Client: Which surface does the binder cover? The target is an oxidoreductase from the TACK group of archaea.

Target sequence: MAQQIFILRDPLRCSGCRLCEVACSLHHEGTVWPEASRIRVFELYPGVDVPQTCAQCRDYPCIKACGQAALRVDEKTGAVIVDEAKCTGCGDCVRACPGKVMRLHPKTGKAMVCDLCGGEPECVKACQDAGFHALQVVPYESVALKIYSIFPEEVARRLHETLYGGEEVFLG

Starting minibinder: QRHERMFKALLKSKSLRKKLVKLYKKEGIKDPEELAEAIAKKSKLEFYDKGGKEFLEEIKKEQ

In silico complex, binder last:
Amino acid sequence: MAQQIFILRDPLRCSGCRLCEVACSLHHEGTVWPEASRIRVFELYPGVDVPQTCAQCRDYPCIKACGQAALRVDEKTGAVIVDEAKCTGCGDCVRACPGKVMRLHPKTGKAMVCDLCGGEPECVKACQDAGFHALQVVPYESVALKIYSIFPEEVARRLHETLYGGEEVFLG
Amino acid sequence: QRHERMFKALLKSKSLRKKLVKLYKKEGIKDPEELAEAIAKKSKLEFYDKGGKEFLEEIKKEQ
Repeated sequence: MAQQIFILRDPLRCSGCRLCEVACSLHHEGTVWPEASRIRVFELYPGVDVPQTCAQCRDYPCIKACGQAALRVDEKTGAVIVDEAKCTGCGDCVRACPGKVMRLHPKTGKAMVCDLCGGEPECVKACQDAGFHALQVVPYESVALKIYSIFPEEVARRLHETLYGGEEVFLG
Repeated sequence: QRHERMFKALLKSKSLRKKLVKLYKKEGIKDPEELAEAIAKKSKLEFYDKGGKEFLEEIKKEQ
């Protein structure tokens, strides 16, 4: 049986090219549509690009927040799956998401989040084919870091400190 | 420059390029550079830079 998986992100290797957003929306929507992409590249500081998608939190705050039982974990992959028939579009799961990656679909208004493409993430394929390797598939149980469930600004701030040693730059 | 980064990356990603060529072949687009430009337009690259800045402002208000 396949292990549950996780999309490891390394912002230090991210070029900011956003092919992951193209691949994700093409797979799920049939067209290039970054607004409907379930992975996002946050370009918060010059030279710091943060690819962010579902952190597969251990406590699943989005599932706990949903009063319609529209969200569940796919046991095979570990992805959070949306049952659109049950989803009312209320946004409670969006407010509960610590990584700001649970969203409402721009057309249907239903909850939208990375589903790991059923075990073969298209965003990882696109990133690796382009030679950047900022995204990788790893076993979910190998992930010990909570950093993936924090705001992209905090990730960017920590990267900024690592790259510049805490020196001031003009960034706000 | 953001168009250039996506374009260069797209030229290297064969699997994604094949899917995009299939999508756009009805439109007669076969030139990789022309295809990349069409994709960049759909990607609304300029708006995402602004969106990132707006996200930062929202986070600052929460802190």

Consultant: The site spans helices and loops from target Ser15 to Glu35 and from Glu122 to Phe132, plus the strand residues Glu43 and Asp49. All structures and binding effects here are computed estimates, untested by experiment. The starting design has no dependable pose. It is our first reference, meaning the best design so far, against which each step is judged.

Client: Is the Ser43→Phe variant a poorer binder than the reference?

Consultant: No, it is predicted to bind better, and becomes the reference. A pose emerges, with the new ring on the binder's third helix resting against target Arg18, Glu21, Val22, Val32 and Pro34. The valines, proline and side-chain stems offer a nonpolar surface, which phenylalanine probably covers better than a small, polar serine.

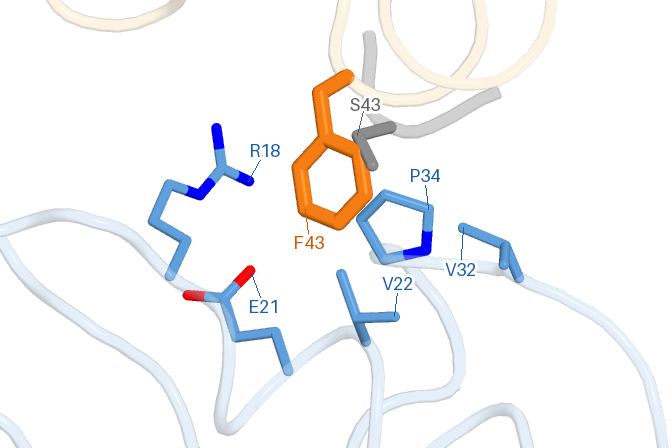
Ser43→Phe beside target Arg18, Glu21, Val22, Val32 and Pro34, with the old side chain gray, the new one orange and target residues blue. These views use one predicted model apiece and draw its polar contacts as dashes; the text counts only contacts that most of the models share.

Client: Consider Leu23→Phe with Lys42→Leu. Do they raise, lower or preserve binding?

Consultant: They lower predicted binding sharply. In the reference, binder Leu23 on the second helix meets target Thr31, while binder Lys42 on the third hydrogen-bonds to Thr31 and the backbone of Val32. The variant has no reliable pose. Leucine cannot make those bonds and phenylalanine may crowd the loop, but their effects cannot be separated.

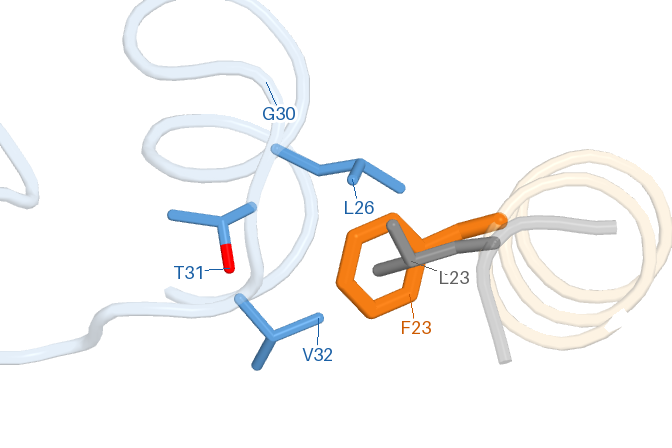
Leu23→Phe with target Leu26, Gly30, Thr31 and Val32.

Client: Is Leu20→Ile expected to increase affinity?

Consultant: No, a decrease is expected. On the binder's second helix, leucine lies against target Val22 and Leu26, whereas isoleucine meets Val32. Binder Met6 and Leu23 pick up target Cys17 and Gly30, but binder Lys19 loses its salt bridge to target Glu122. Branching nearer the backbone seems to alter the fit.

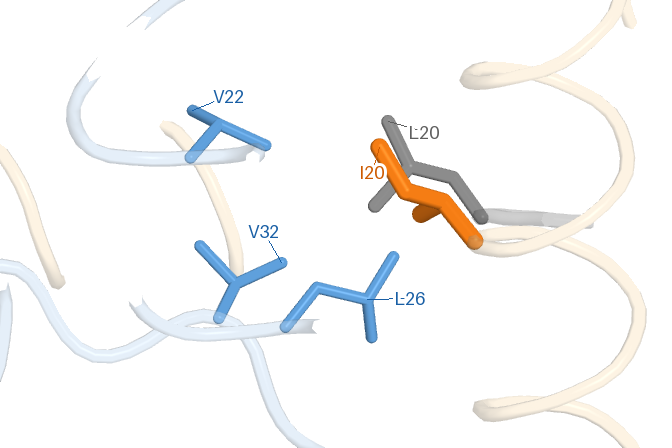
Leu20→Ile with target Val22, Leu26 and Val32.

Client: Does Lys42→Ile hurt binding?

Consultant: Yes, it hurts in the model, and the pose becomes uncertain. Isoleucine cannot reproduce lysine's hydrogen bonds to target Thr31 and Val32. As leucine also appeared in a poorer variant, this spot may disfavor short, purely aliphatic side chains.

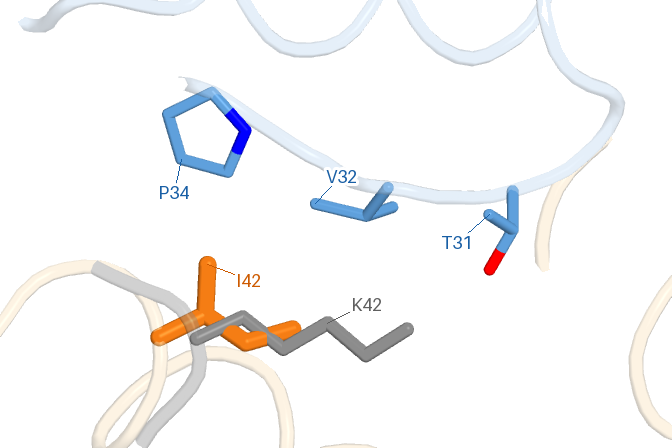
Lys42→Ile with target Thr31, Val32 and Pro34.

Client: Is the variant with Ser13→Phe and Leu20→Gln a poorer binder?

Consultant: Yes, much poorer by prediction, with no trustworthy pose. Binder Ser13, in a loop, only grazes target Leu19, Ala126 and Asp129, and a ring might not fit there. Glutamine meanwhile puts a polar group where leucine covered target Val22 and Leu26. Either could be responsible.

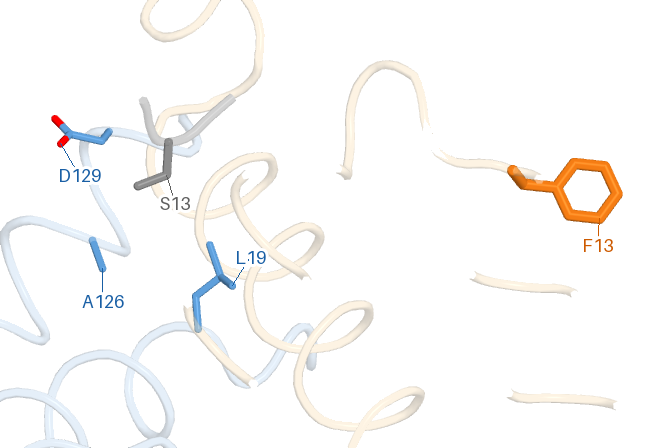
Ser13→Phe, laid onto the earlier design's pose, with target Leu19, Ala126 and Asp129.

Client: Consider Lys42→Arg with Phe43→Ser. What happens to binding?

Consultant: Predicted binding falls. Arginine still touches target Val32 but lacks lysine's hydrogen bonds. Serine only skims target Arg18, Val22, Val32 and Pro34, where the ring sat firmly. That agrees with the first step, though arginine may share in the loss.

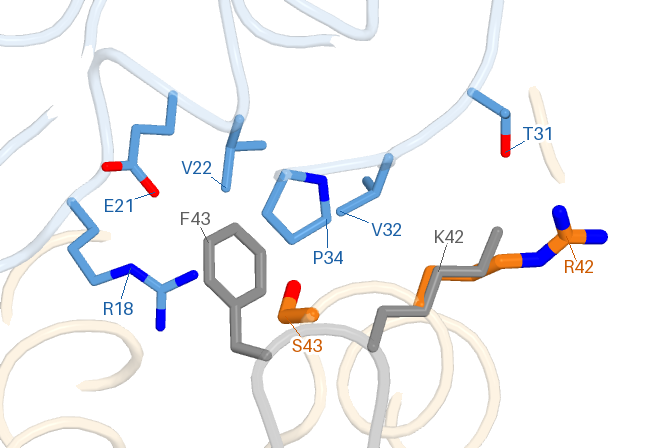
Phe43→Ser and Lys42→Arg with target Arg18, Glu21, Val22, Thr31, Val32 and Pro34.

Client: Are Ser15→Arg and Glu27→Gln expected to increase affinity?

Consultant: Yes, an increase is expected, and both carry forward. On the binder's second helix, serine's hydrogen bond to target Asp129 gives way to arginine's salt bridges with Glu122 and Asp129 and contact with Lys125. Glutamine brushes target Thr31, where glutamate had no lasting contact. Binder Arg2 also pairs with target Asp49, and binder Ser13 bonds to Asp129.

Charge matching is a plausible reason, though neither replacement is isolated. Binder Leu16 loses target Val22 and binder Lys42 loses its hydrogen bonds, so those bonds appear dispensable.

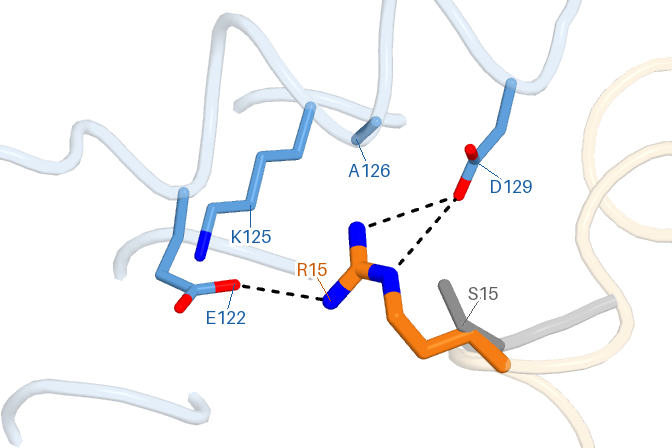
Ser15→Arg with target Glu122, Lys125, Ala126 and Asp129.

Client: Do Leu10→Met and Lys19→Asp hurt binding?

Consultant: Yes, the prediction is weaker binding. Methionine on the binder's first helix keeps leucine's contact with target Leu19. Aspartate on the second loses lysine's contact with target Leu26 and its salt bridge to Glu122, and binder Arg2 parts from target Asp49. Reversing a charge near an acidic residue is the likelier cause, but methionine is not cleared.

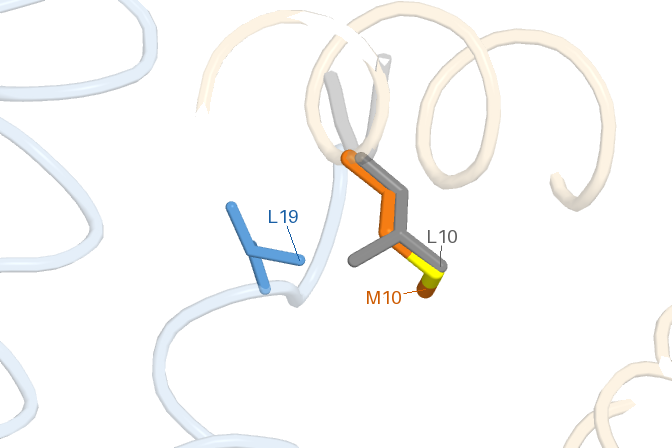
Leu10→Met with target Leu19.

Client: Is the variant with Leu23→Thr and Lys42→Tyr a poorer binder?

Consultant: No, it is predicted to be about equivalent, so the reference stays. Threonine keeps target Gly30 and trades Thr31 for Leu26. Tyrosine extends lysine's contact with target Val32 to Trp33 and Pro34, while binder Tyr24 hydrogen-bonds to Thr31 and the Val32 backbone. In this pairing, a ring at binder position 42 is tolerated, but the added contacts bring no net gain.

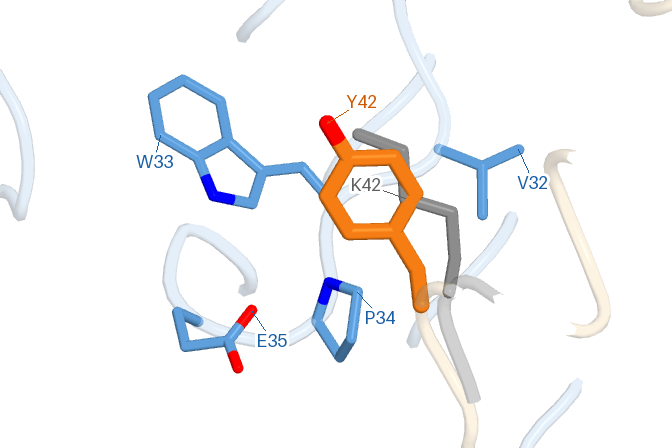
Lys42→Tyr with target Val32, Trp33, Pro34 and Glu35.

Client: Consider Arg5→Trp. Does it raise, lower or preserve binding?

Consultant: It raises predicted binding and enters the reference. Arginine, on the binder's first helix, hydrogen-bonded to the backbone of target Ser15, lay against Cys17 and formed a salt bridge with Asp49. Tryptophan merely brushes Cys17. The contacts do not explain this gain.

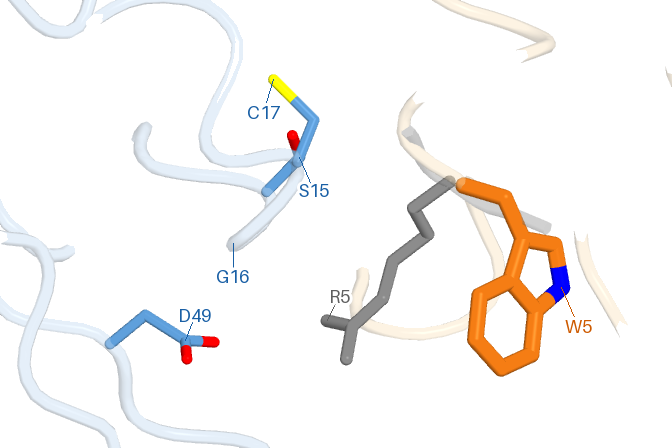
Arg5→Trp with target Ser15, Gly16, Cys17 and Asp49.

Client: Are Trp5→Arg and Lys44→Gly expected to increase affinity?

Consultant: Yes, an increase is expected, and both are kept. Arginine regains the backbone bond to target Ser15 and closer contact with Cys17, and pairs with Glu43 and Asp49. Binder Met6 loses target Arg18. Neither lysine nor glycine at binder position 44, in a loop, holds a contact.

Yet this design differs from the reference before tryptophan only by Gly44, so the gain over that design belongs to glycine. Perhaps it eases the turn following binder Phe43.

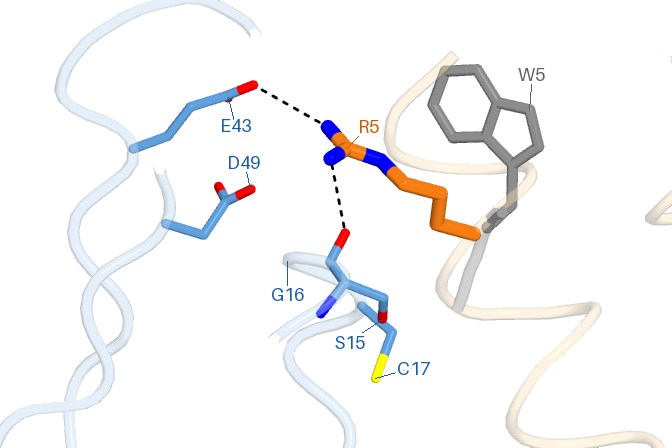
Trp5→Arg with target Ser15, Gly16, Cys17, Glu43 and Asp49.

Client: Does Lys12→Ile hurt binding?

Consultant: Yes, predicted binding drops severely and no dependable pose remains. Lysine, late in the binder's first helix, rests against target Ala130. That modest contact hardly explains so large a loss. Isoleucine's branched shape may suit the helix end poorly, or the charge may matter near target Asp129.

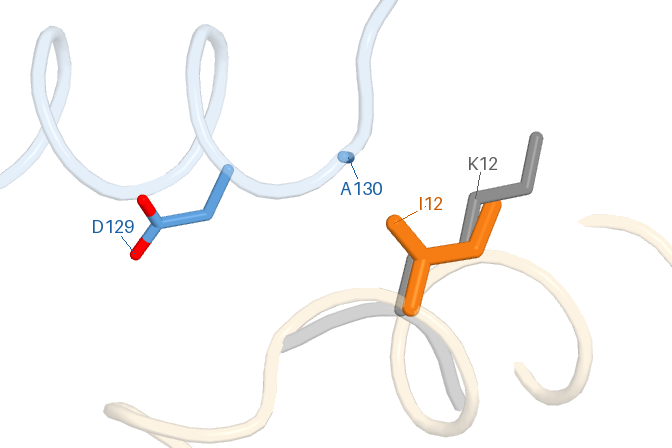
Lys12→Ile with target Asp129 and Ala130.

Client: Is the variant with Met6→Tyr and Leu23→Ile a poorer binder?

Consultant: No, it is modelled as roughly equivalent and is not adopted. Methionine on the first helix only grazed target Cys17, Leu19 and Val22; tyrosine settles against Arg18, Val22 and Pro34. Binder position 23 trades target Thr31 for Gly30. The pose shifts, and binder Phe7 reaches target Val32.

However, binder Arg2 loses target Glu43, while binder Arg5 loses its bond to target Ser15 and approaches the like-charged Arg18. Better packing and poorer polar contacts may cancel.

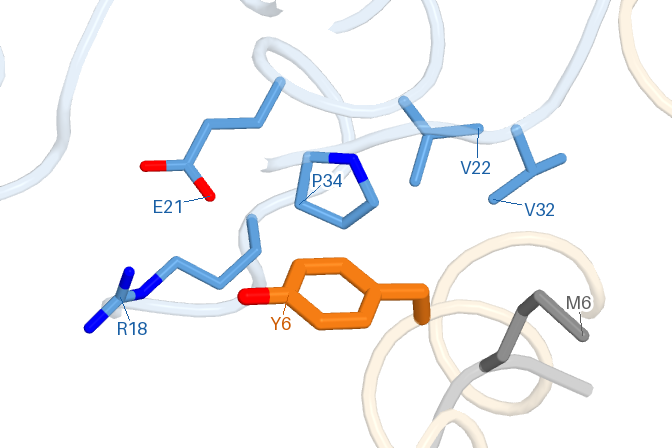
Met6→Tyr, with the old binder laid onto the new pose, beside target Arg18, Glu21, Val22, Val32 and Pro34.

Client: Consider Arg2→Lys with Ser13→Ala. What happens to binding?

Consultant: Predicted binding falls steeply, and the pose is no longer reliable. Near the binder's amino terminus, Arg2 paired with target Glu43 and Asp49 and bonded to the Gly16 backbone, despite nearby Arg18. Lysine keeps the charge but lacks arginine's broad hydrogen-bonding head. Alanine removes the hydroxyl that bonded to target Asp129. Either loss could matter.

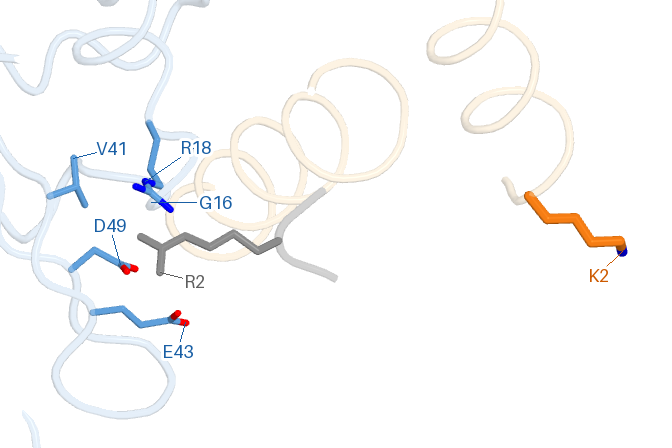
Arg2→Lys, laid onto the earlier design's pose, with target Gly16, Arg18, Val41, Glu43 and Asp49.

Client: Are Leu11→Val and Leu35→Met expected to increase affinity?

Consultant: Yes, an increase is expected, and both join the reference. These positions, on the binder's first and third helices, make no sustained target contact before or after. An effect on the binder's own packing is possible, but the interface offers no explanation.

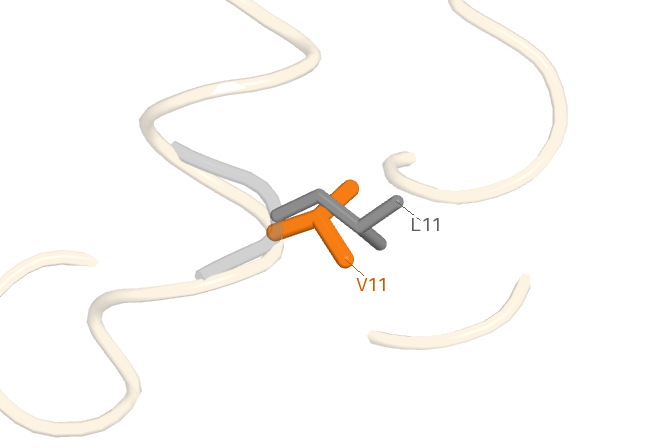
Leu11→Val, with no target residue close enough to be drawn.

Client: Does Lys8→Leu hurt binding?

Consultant: Yes, it hurts in the prediction. Neither side chain, on the binder's first helix, steadily touches the target, but binder Ser13 loses its hydrogen bond and contact with target Asp129. The replacement may act indirectly by repositioning that loop.

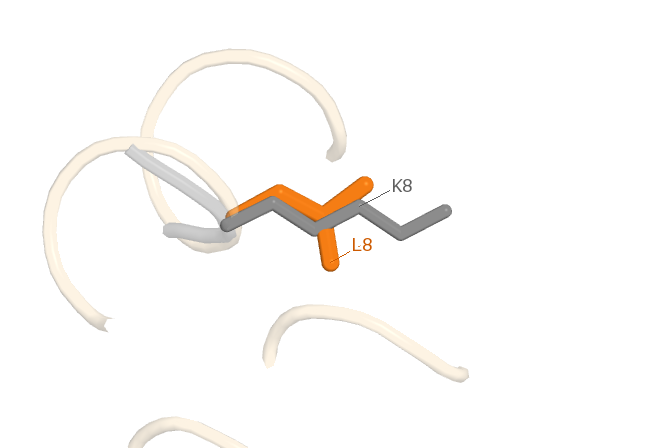
Lys8→Leu, with no target residue close enough to be drawn.

Client: Which design is best overall?

Consultant: The one carrying Leu11→Val, Ser15→Arg, Glu27→Gln, Leu35→Met, Ser43→Phe and Lys44→Gly. It is predicted to bind far better than the start, with a confidently modelled interface.

Final sequence: QRHERMFKALVKSKRLRKKLVKLYKKQGIKDPEEMAEAIAKKFGLEFYDKGGKEFLEEIKKEQ

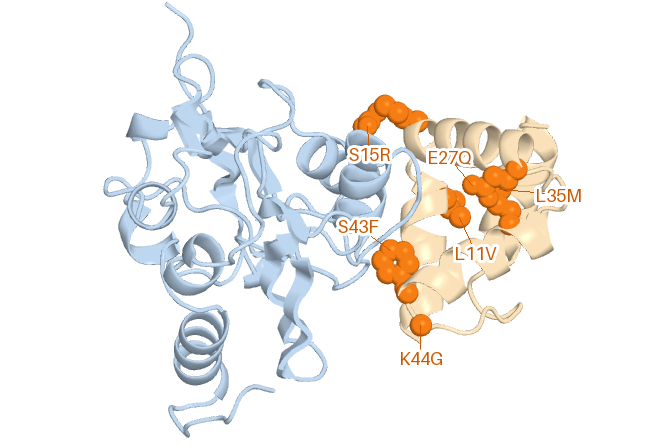
The whole final complex, with the target pale blue, the binder pale orange and side chains that differ from the start as orange spheres.

Client: What does this target want from a binder?

Consultant: The predictions favor a nonpolar center flanked by positive charge. Binder Phe43 covers the patch around target Val22, Val32 and Pro34. Binder Ala9, Leu10 and Leu16 gather around target Leu19, while binder Leu20 meets Leu26.

On one flank, binder Arg2 and Arg5 face target Glu43 and Asp49, although tryptophan also serves at position 5. On the other, binder Lys19 pairs with target Glu122, binder Arg15 and the Ser13 hydroxyl engage Asp129, and binder Lys12 rests on Ala130. Away from the interface, the predictions favor keeping binder Lys8 and Gly44, and Val11 with Met35.

They disfavor isoleucine at binder positions 12, 20 and 42, and serine at 43. Less certainly, because these came in paired replacements, they argue against an acid at 19, glutamine at 20, phenylalanine at 23, and losing Arg2 or Ser13.